Nanobody mutations against a Brachyspira tetratricopeptide repeat protein

The target, a Brachyspira tetratricopeptide repeat protein or possibly one domain of it: MTPDYTNAYGNRGSAKDELGQYKEAIKDYDKAIELEPNTAYLHNDRGWVKKNAGLYKEALKDYKKALELDSDNEYAKSNIANLKKEHGLK

The starting nanobody: QVQLQESGGGLVQAGGSLRLSCTASGRIRYTGPMGWFRQAPGKDREFVAAIRMGDGDTDNAGSVKGRFTISRDNAKNTVYLQMNSLKPEDTAVYYCAASIFYGLNNEEDYLYWGQGTQVTVSS

Computed backbone of the complex, before any changes:
Amino acid sequence: MTPDYTNAYGNRGSAKDELGQYKEAIKDYDKAIELEPNTAYLHNDRGWVKKNAGLYKEALKDYKKALELDSDNEYAKSNIANLKKEHGLK
Amino acid sequence: QVQLQESGGGLVQAGGSLRLSCTASGRIRYTGPMGWFRQAPGKDREFVAAIRMGDGDTDNAGSVKGRFTISRDNAKNTVYLQMNSLKPEDTAVYYCAASIFYGLNNEEDYLYWGQGTQVTVSS
């Protein structure tokens, strides 16, 4: 049951992000991550929504967590590099 | 907005092979599925194969299982479809598609679509 609920929250978060409802999308990803805290792509995708919401430092934390969970995560690597380049983060 | 560019289509004899590529570009980077659908003349578009970019999980339609292999290169945002043992009934326009959701084979979940590439298999 847990993976099915995680995907439902992740899907709902992704839909809200596509609609520009970033704060609500973050809440859905929070739920997905509560259910599966060690799934790297969920942290990366919440980071992406936080970046879209203008929450750059919080996005960086999520991307770094994704990379900690999966050191070969190319999406997290690219997203960190883009945050540093576009928004001056360390 | 994600843009999808297919390549690799063409004419091939039955029993032959082709490799399709699809590269995603744009600002949105989700770890959801990318995949292939096809439409033969006079038929509905059908699922062929997909891969979830975030973890590499795959699904193939039964009609192509064992003949087609989907793979990914995350660094290039690219998916590949290796098509072996091609049959005339594989003749179709092949569309690359990308989903914002995590499920693999529901066409309604795919919001972004390429222009399509023609694959023609002669007997």

The site is mostly helical, with polar residues such as N11, S14, E18 and D45 alongside the aromatic Y29, Y41, W48 and Y75. Initially, the nanobody's CDR1 loop meets target Y41, D45, W48 and Y75, CDR2 touches Y41 and Y75, and CDR3 lies against a stretch from G10 to E18 while also reaching Y29, Y41 and D45.

All structures and effects on binding described here come from computer prediction, not from experiments. Numbering runs sequentially along each chain and follows no antibody scheme. Mutations are always in the nanobody, and each candidate is compared with the baseline, the best design so far.

What does I28->E/T31->V in CDR1 do to the starting design?

Prediction: The effect is strongly negative, and no reliable complex emerges. Nanobody I28 only grazes target W48, but T31 rests against target Y41, D45 and Y75 and hydrogen-bonds to D45. Valine has a similar shape without the hydroxyl, so it may leave that carboxylate unpartnered, although the new glutamate could also contribute.

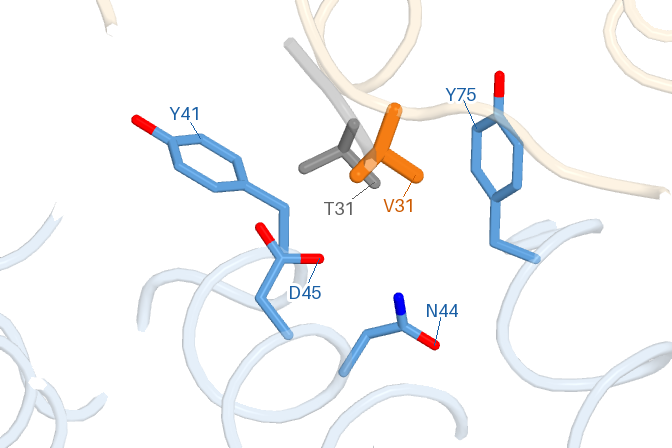
T31->V overlaid on the baseline pose near target Y41, D45 and Y75, with the old side chain gray, the new one orange and target residues blue. In every panel, a dashed line is a polar contact in that particular model; only those that persist from model to model count as bonds in the text.

How does Y30->R/T31->S in CDR1 compare?

Prediction: It scores above the starting design and becomes the baseline. Serine gives up threonine's packing but keeps the hydrogen bond to target D45. Where tyrosine lay against target W48, arginine lies against Y75 and bonds to it through the backbone. Neighboring nanobody R29 now forms a salt bridge with target D45, so the gain may reflect a resettled loop.

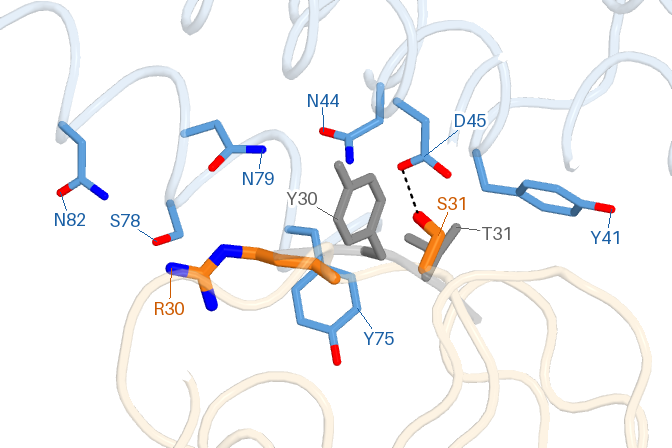
Y30->R and T31->S with target Y41, N44, D45 and Y75.

What follows from R30->N/S31->V/Y102->F/Y112->W, spanning CDR1 and CDR3?

Prediction: The candidate ranks far lower and cannot be placed with confidence. Nanobody S31 and Y102 both hydrogen-bond to target D45, and Y102 also bonds to target Y29. Valine and phenylalanine lack the hydroxyls for this, a plausible cause. Nanobody R30's contact with target Y75 is also at stake, while Y112 hardly reaches target E18.

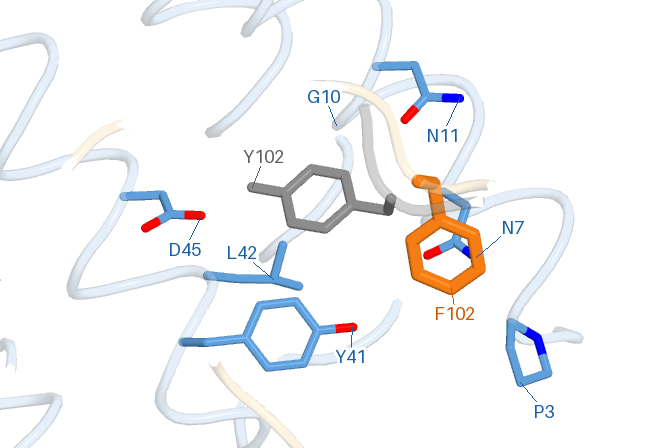
Y102->F overlaid on the baseline pose among target G10, N11, Y41 and D45.

What is the effect of R29->P/D55->V, in CDR1 and CDR2?

Prediction: The pair is predicted to impair binding. Proline touches target Y75 but cannot reproduce arginine's hydrogen bond to S14 or salt bridge with D45. Valine packs against target Y41 as aspartate does. Nanobody R30 picks up target S14 and D17, but nanobody Y102 loses target Y29, suggesting that the disturbance spreads to CDR3.

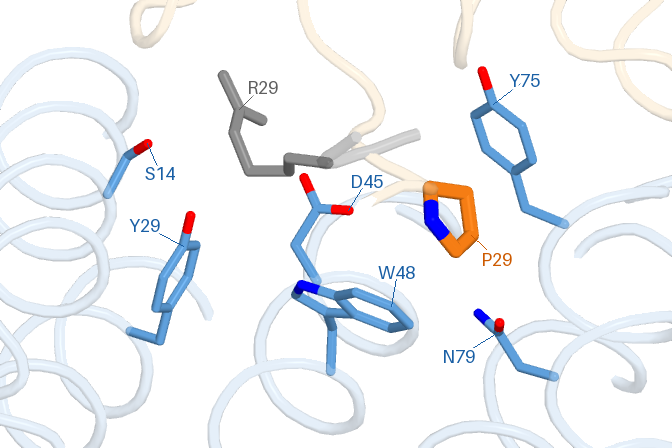
R29->P with target S14, D45, W48 and Y75.

How does the design respond to R29->N/Y102->N?

Prediction: It is far inferior by the score, and its placement is uncertain. Asparagine lacks the charge for nanobody R29's salt bridge with target D45. At position 102, it is probably too short to cover target G10 and Y41 while bonding to Y29 and D45, as tyrosine does.

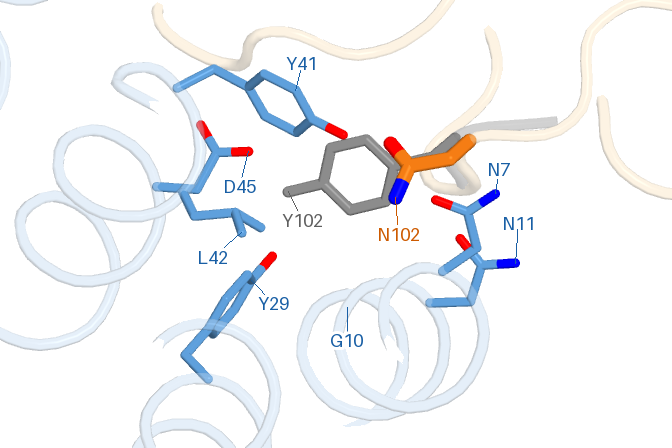
Y102->N with target G10, N11, Y29, Y41 and D45.

Where does I28->S/I100->Y/N106->I/D109->E, in CDR1 and CDR3, rank?

Prediction: It ranks higher, and all four mutations enter the baseline. Nanobody S28 settles against target W48, which isoleucine only brushed, and the longer E109 reaches target N11 for a new hydrogen bond. Position 100 keeps its backbone bond to target S14 but loses its packing on E18, while 106 stays out of contact. Nanobody R27 gains a bond to target Y75, and R29 trades target S14 and D45 for N44 and Y75. No single mutation can be credited.

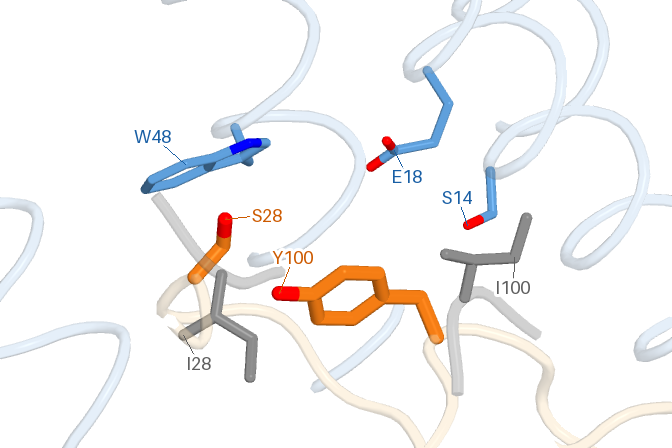
I28->S and I100->Y with target S14, E18 and W48.

What happens with G103->D/L111->D in CDR3?

Prediction: The candidate scores below the baseline. Unlike glycine, nanobody D103 hydrogen-bonds to target N7 and N11, while position 111 makes no lasting contact before or after. Elsewhere, nanobody E109 loses target N11, F101 loses S14, and R29 loses a backbone bond to N79. These losses may outweigh the new bonds.

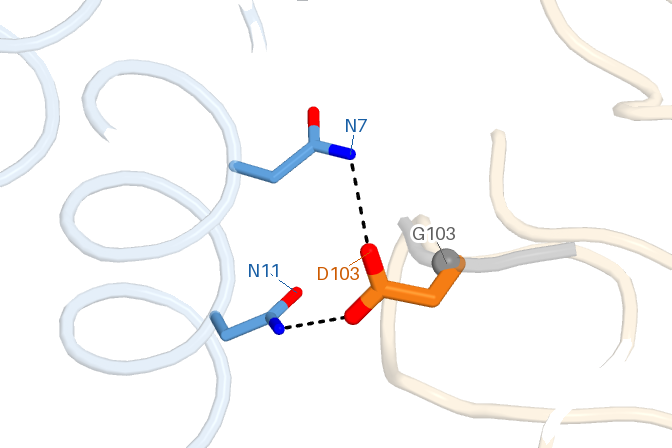
G103->D with target N7 and N11.

How does M53->R/F101->I/Y102->I/E109->L, in CDR2 and CDR3, fare?

Prediction: It is predicted to impair binding severely, leaving no dependable pose. Nanobody F101 covers target N11, S14 and A15, and Y102 spans N7, G10, Y29 and Y41. Branched isoleucines probably cannot replace these broad rings. Leucine also cannot make nanobody E109's bond to target N11, and arginine puts a charge where methionine meets target Y75.

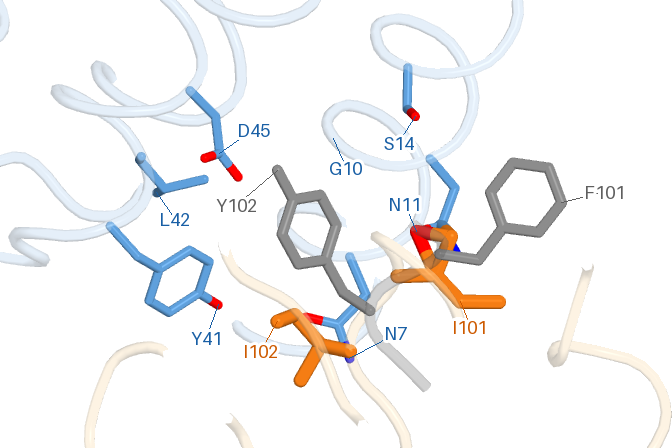
F101->I and Y102->I with target G10, N11, S14, Y41 and D45.

What comes of F101->Y/Y102->R in CDR3?

Prediction: The effect is sharply negative, with no trustworthy binding mode. Arginine could in principle pair with target D45, but its flexible chain may fit poorly where the tyrosine ring sits. The added hydroxyl at nanobody position 101 may also crowd the surface around target A15.

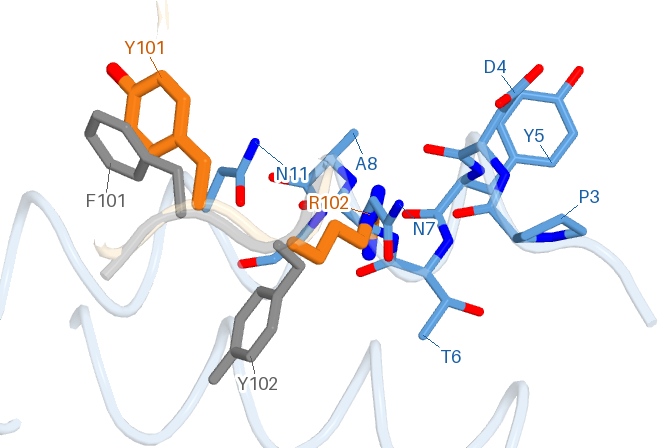
F101->Y and Y102->R overlaid on the baseline pose near target T6, N7, A8 and N11.

What does R27->H/S31->T/F101->M/Y102->F do across CDR1 and CDR3?

Prediction: It scores far below the baseline, and the complex is poorly defined. Though fairly conservative, these mutations remove the ring at nanobody position 101 and the hydroxyl that links Y102 to target Y29 and D45. They also shorten the side chain at 27, which bonds to target Y75. Threonine at 31 bonds to target D45 in the starting design, making it a less obvious suspect.

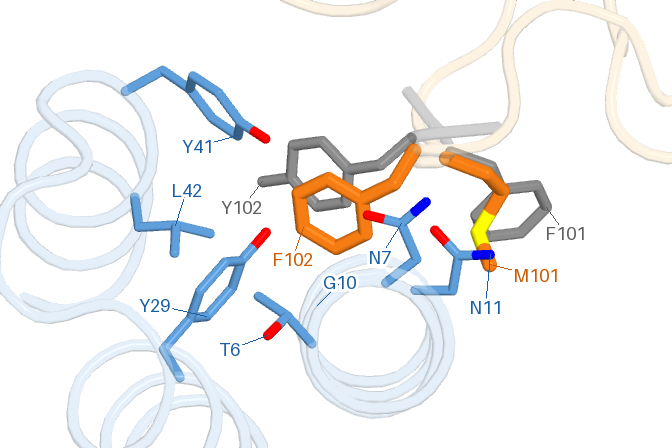
F101->M and Y102->F overlaid on the baseline pose with target N7, G10, N11, Y29 and Y41.

How does P33->A/G103->D, in CDR1 and CDR3, compare?

Prediction: It is far superior by the score and becomes the baseline. Nanobody D103 again bonds to target N7 and N11, whose amides suit a carboxylate, and R52 gains a bond to target Y41. Nanobody E109 loses target N11, and S31 keeps only its backbone bond to D45. Neither proline nor alanine at 33 holds a contact with the target.

Since G103->D scores worse alongside L111->D, its companion matters. Removing proline may let CDR1 relax, or aspartate at 111 may be harmful. The contacts do not settle which.

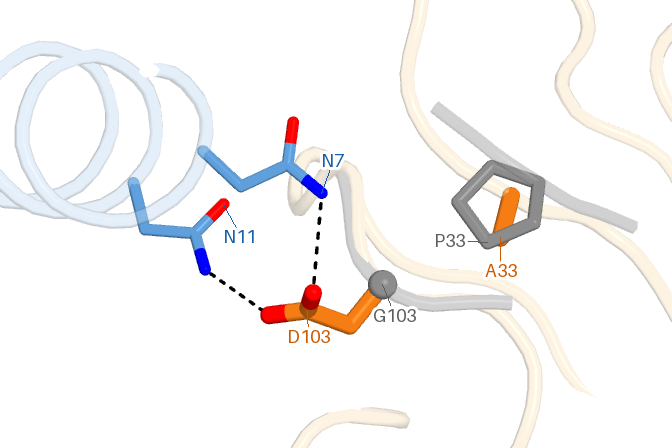
P33->A and G103->D with target N7 and N11.

What is the result of R29->L/F101->Y, in CDR1 and CDR3?

Prediction: The candidate ranks much lower, without a credible pose. Nanobody R29 now makes backbone bonds to target N44 and N79, lies against Y75 and also bonds to N79 through its side chain, which leucine cannot do. F101->Y appears in another steep decline, though again not alone.

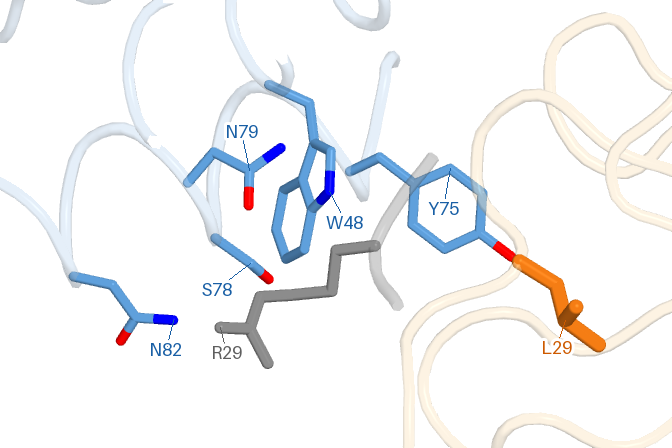
R29->L overlaid on the baseline pose with target W48, Y75, S78 and N79.

What about R30->Y/S31->H/M53->W/D103->G, across all three loops?

Prediction: These mutations are predicted to impair binding greatly, and the pose is unresolved. In this baseline, nanobody R30 forms salt bridges with target D17 and E18, which neutral tyrosine cannot replace. Glycine forfeits nanobody D103's bonds to target N7 and N11, and histidine and tryptophan add bulk near target Y41 and Y75.

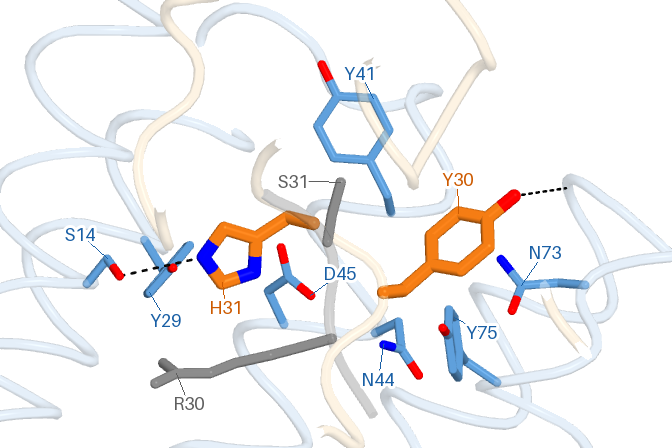
R30->Y and S31->H with target S14, Y41, D45 and Y75.

How does F101->M/Y112->V in CDR3 affect the design?

Prediction: The effect is strongly negative. Methionine still touches target N11 but loses phenylalanine's packing against S14 and A15, while valine gives up only a marginal contact with target E18. Nanobody R30 gains a bond to target S14. The missing ring at 101 seems the likelier cause, though tyrosine at 112 could help support the loop.

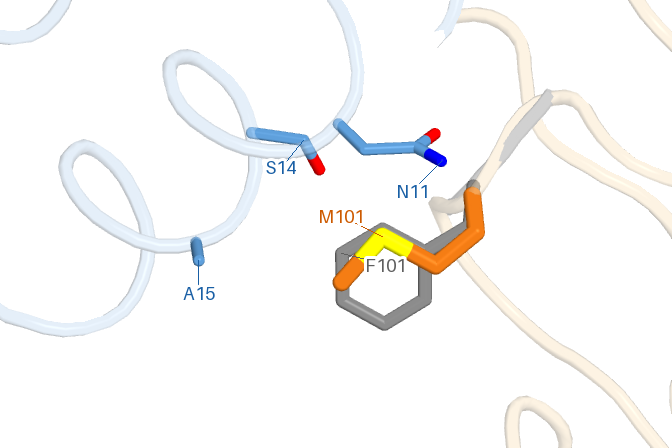
F101->M with target N11, S14 and A15.

Where does R29->Y/Y102->L, in CDR1 and CDR3, leave the design?

Prediction: It is much inferior by the score, with no convincing placement. Leucine offers neither the flat ring nor the hydroxyl with which nanobody Y102 engages target Y29, Y41 and D45. At nanobody position 29, a rigid tyrosine may be unable to follow arginine's path to target N79.

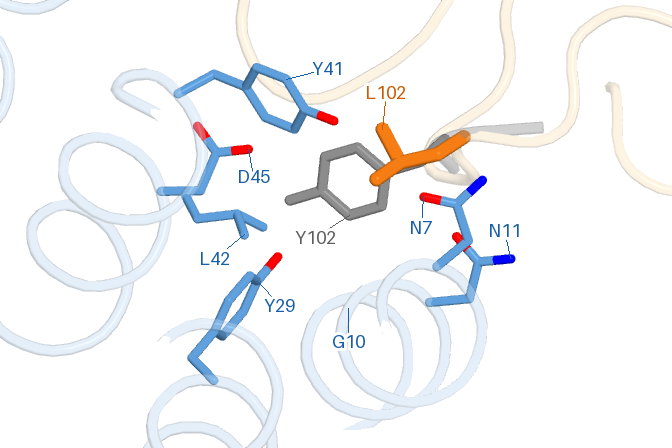
Y102->L overlaid on the baseline pose with target G10, N11, Y29, Y41 and D45.

What does S31->H/D103->S change, in CDR1 and CDR3?

Prediction: The candidate scores far below the baseline. Histidine keeps serine's contacts with target Y41 and D45, adding a side-chain bond to D45 and packing against N44 and Y75. However, nanobody M53 loses target Y75, and serine at 103 bonds to target N11 but not N7. Crowding at 31 or the missing carboxylate may be responsible, so added contacts need not mean a better design.

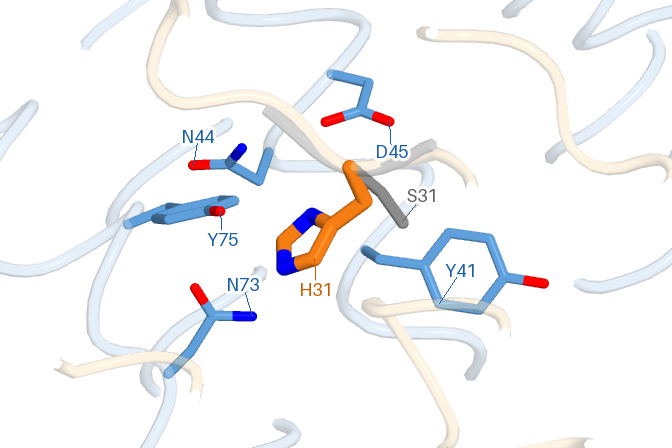
S31->H with target Y41, N44, D45 and Y75.

How does R30->Y/S31->H/Y100->I/Y102->F, in CDR1 and CDR3, perform?

Prediction: It ranks far lower and yields no reliable structure of the complex. It removes both the charge that pairs nanobody R30 with target D17 and E18 and the hydroxyl that links nanobody Y102 to target Y29 and D45, while enlarging residue 31. Isoleucine at 100 seems less suspect, since earlier it makes the same backbone bond to target S14.

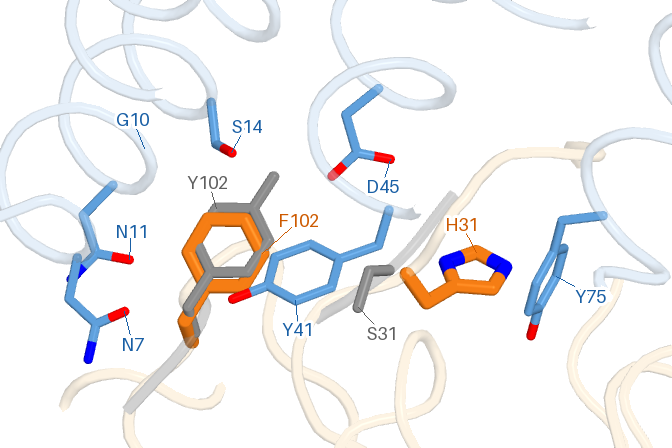
S31->H and Y102->F overlaid on the baseline pose with target N11, Y41, D45 and Y75.

The best design overall carries I28->S/Y30->R/T31->S/P33->A/I100->Y/G103->D/N106->I/D109->E. It ranks far higher than the start, and its interface is predicted with confidence.

Its sequence: QVQLQESGGGLVQAGGSLRLSCTASGRSRRSGAMGWFRQAPGKDREFVAAIRMGDGDTDNAGSVKGRFTISRDNAKNTVYLQMNSLKPEDTAVYYCAASYFYDLNIEEEYLYWGQGTQVTVSS

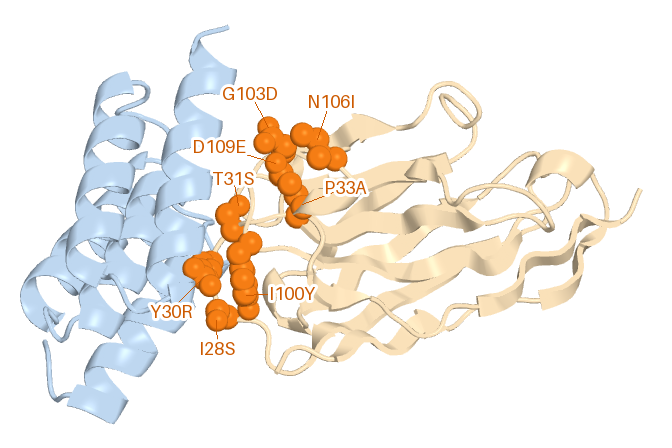
The whole final complex, with the target pale blue, the nanobody pale orange and side chains that differ from the start as orange spheres.

The predictions favor an aromatic pair in CDR3: phenylalanine at 101 to cover target N11, S14 and A15, and tyrosine at 102 to pack against G10 and Y41 while bonding to Y29 and D45. Beside them, position 100 supplies a backbone bond to target S14. Aspartate at 103, combined with alanine at 33, engages target N7 and N11.

In CDR1, the predictions favor arginine at 29 for target Y75 and N79, arginine at 30 for the acidic D17 and E18, and a small hydroxyl-bearing residue at 31 near Y41 and D45. Nanobody R27 and M53 add contacts with target Y75, and R52 and D55 with Y41.

They disfavor replacing nanobody F101 or Y102, even conservatively, removing the arginines at 29 and 30, and placing valine or histidine at 31. Because every candidate combines mutations, these preferences are inferred from recurring patterns.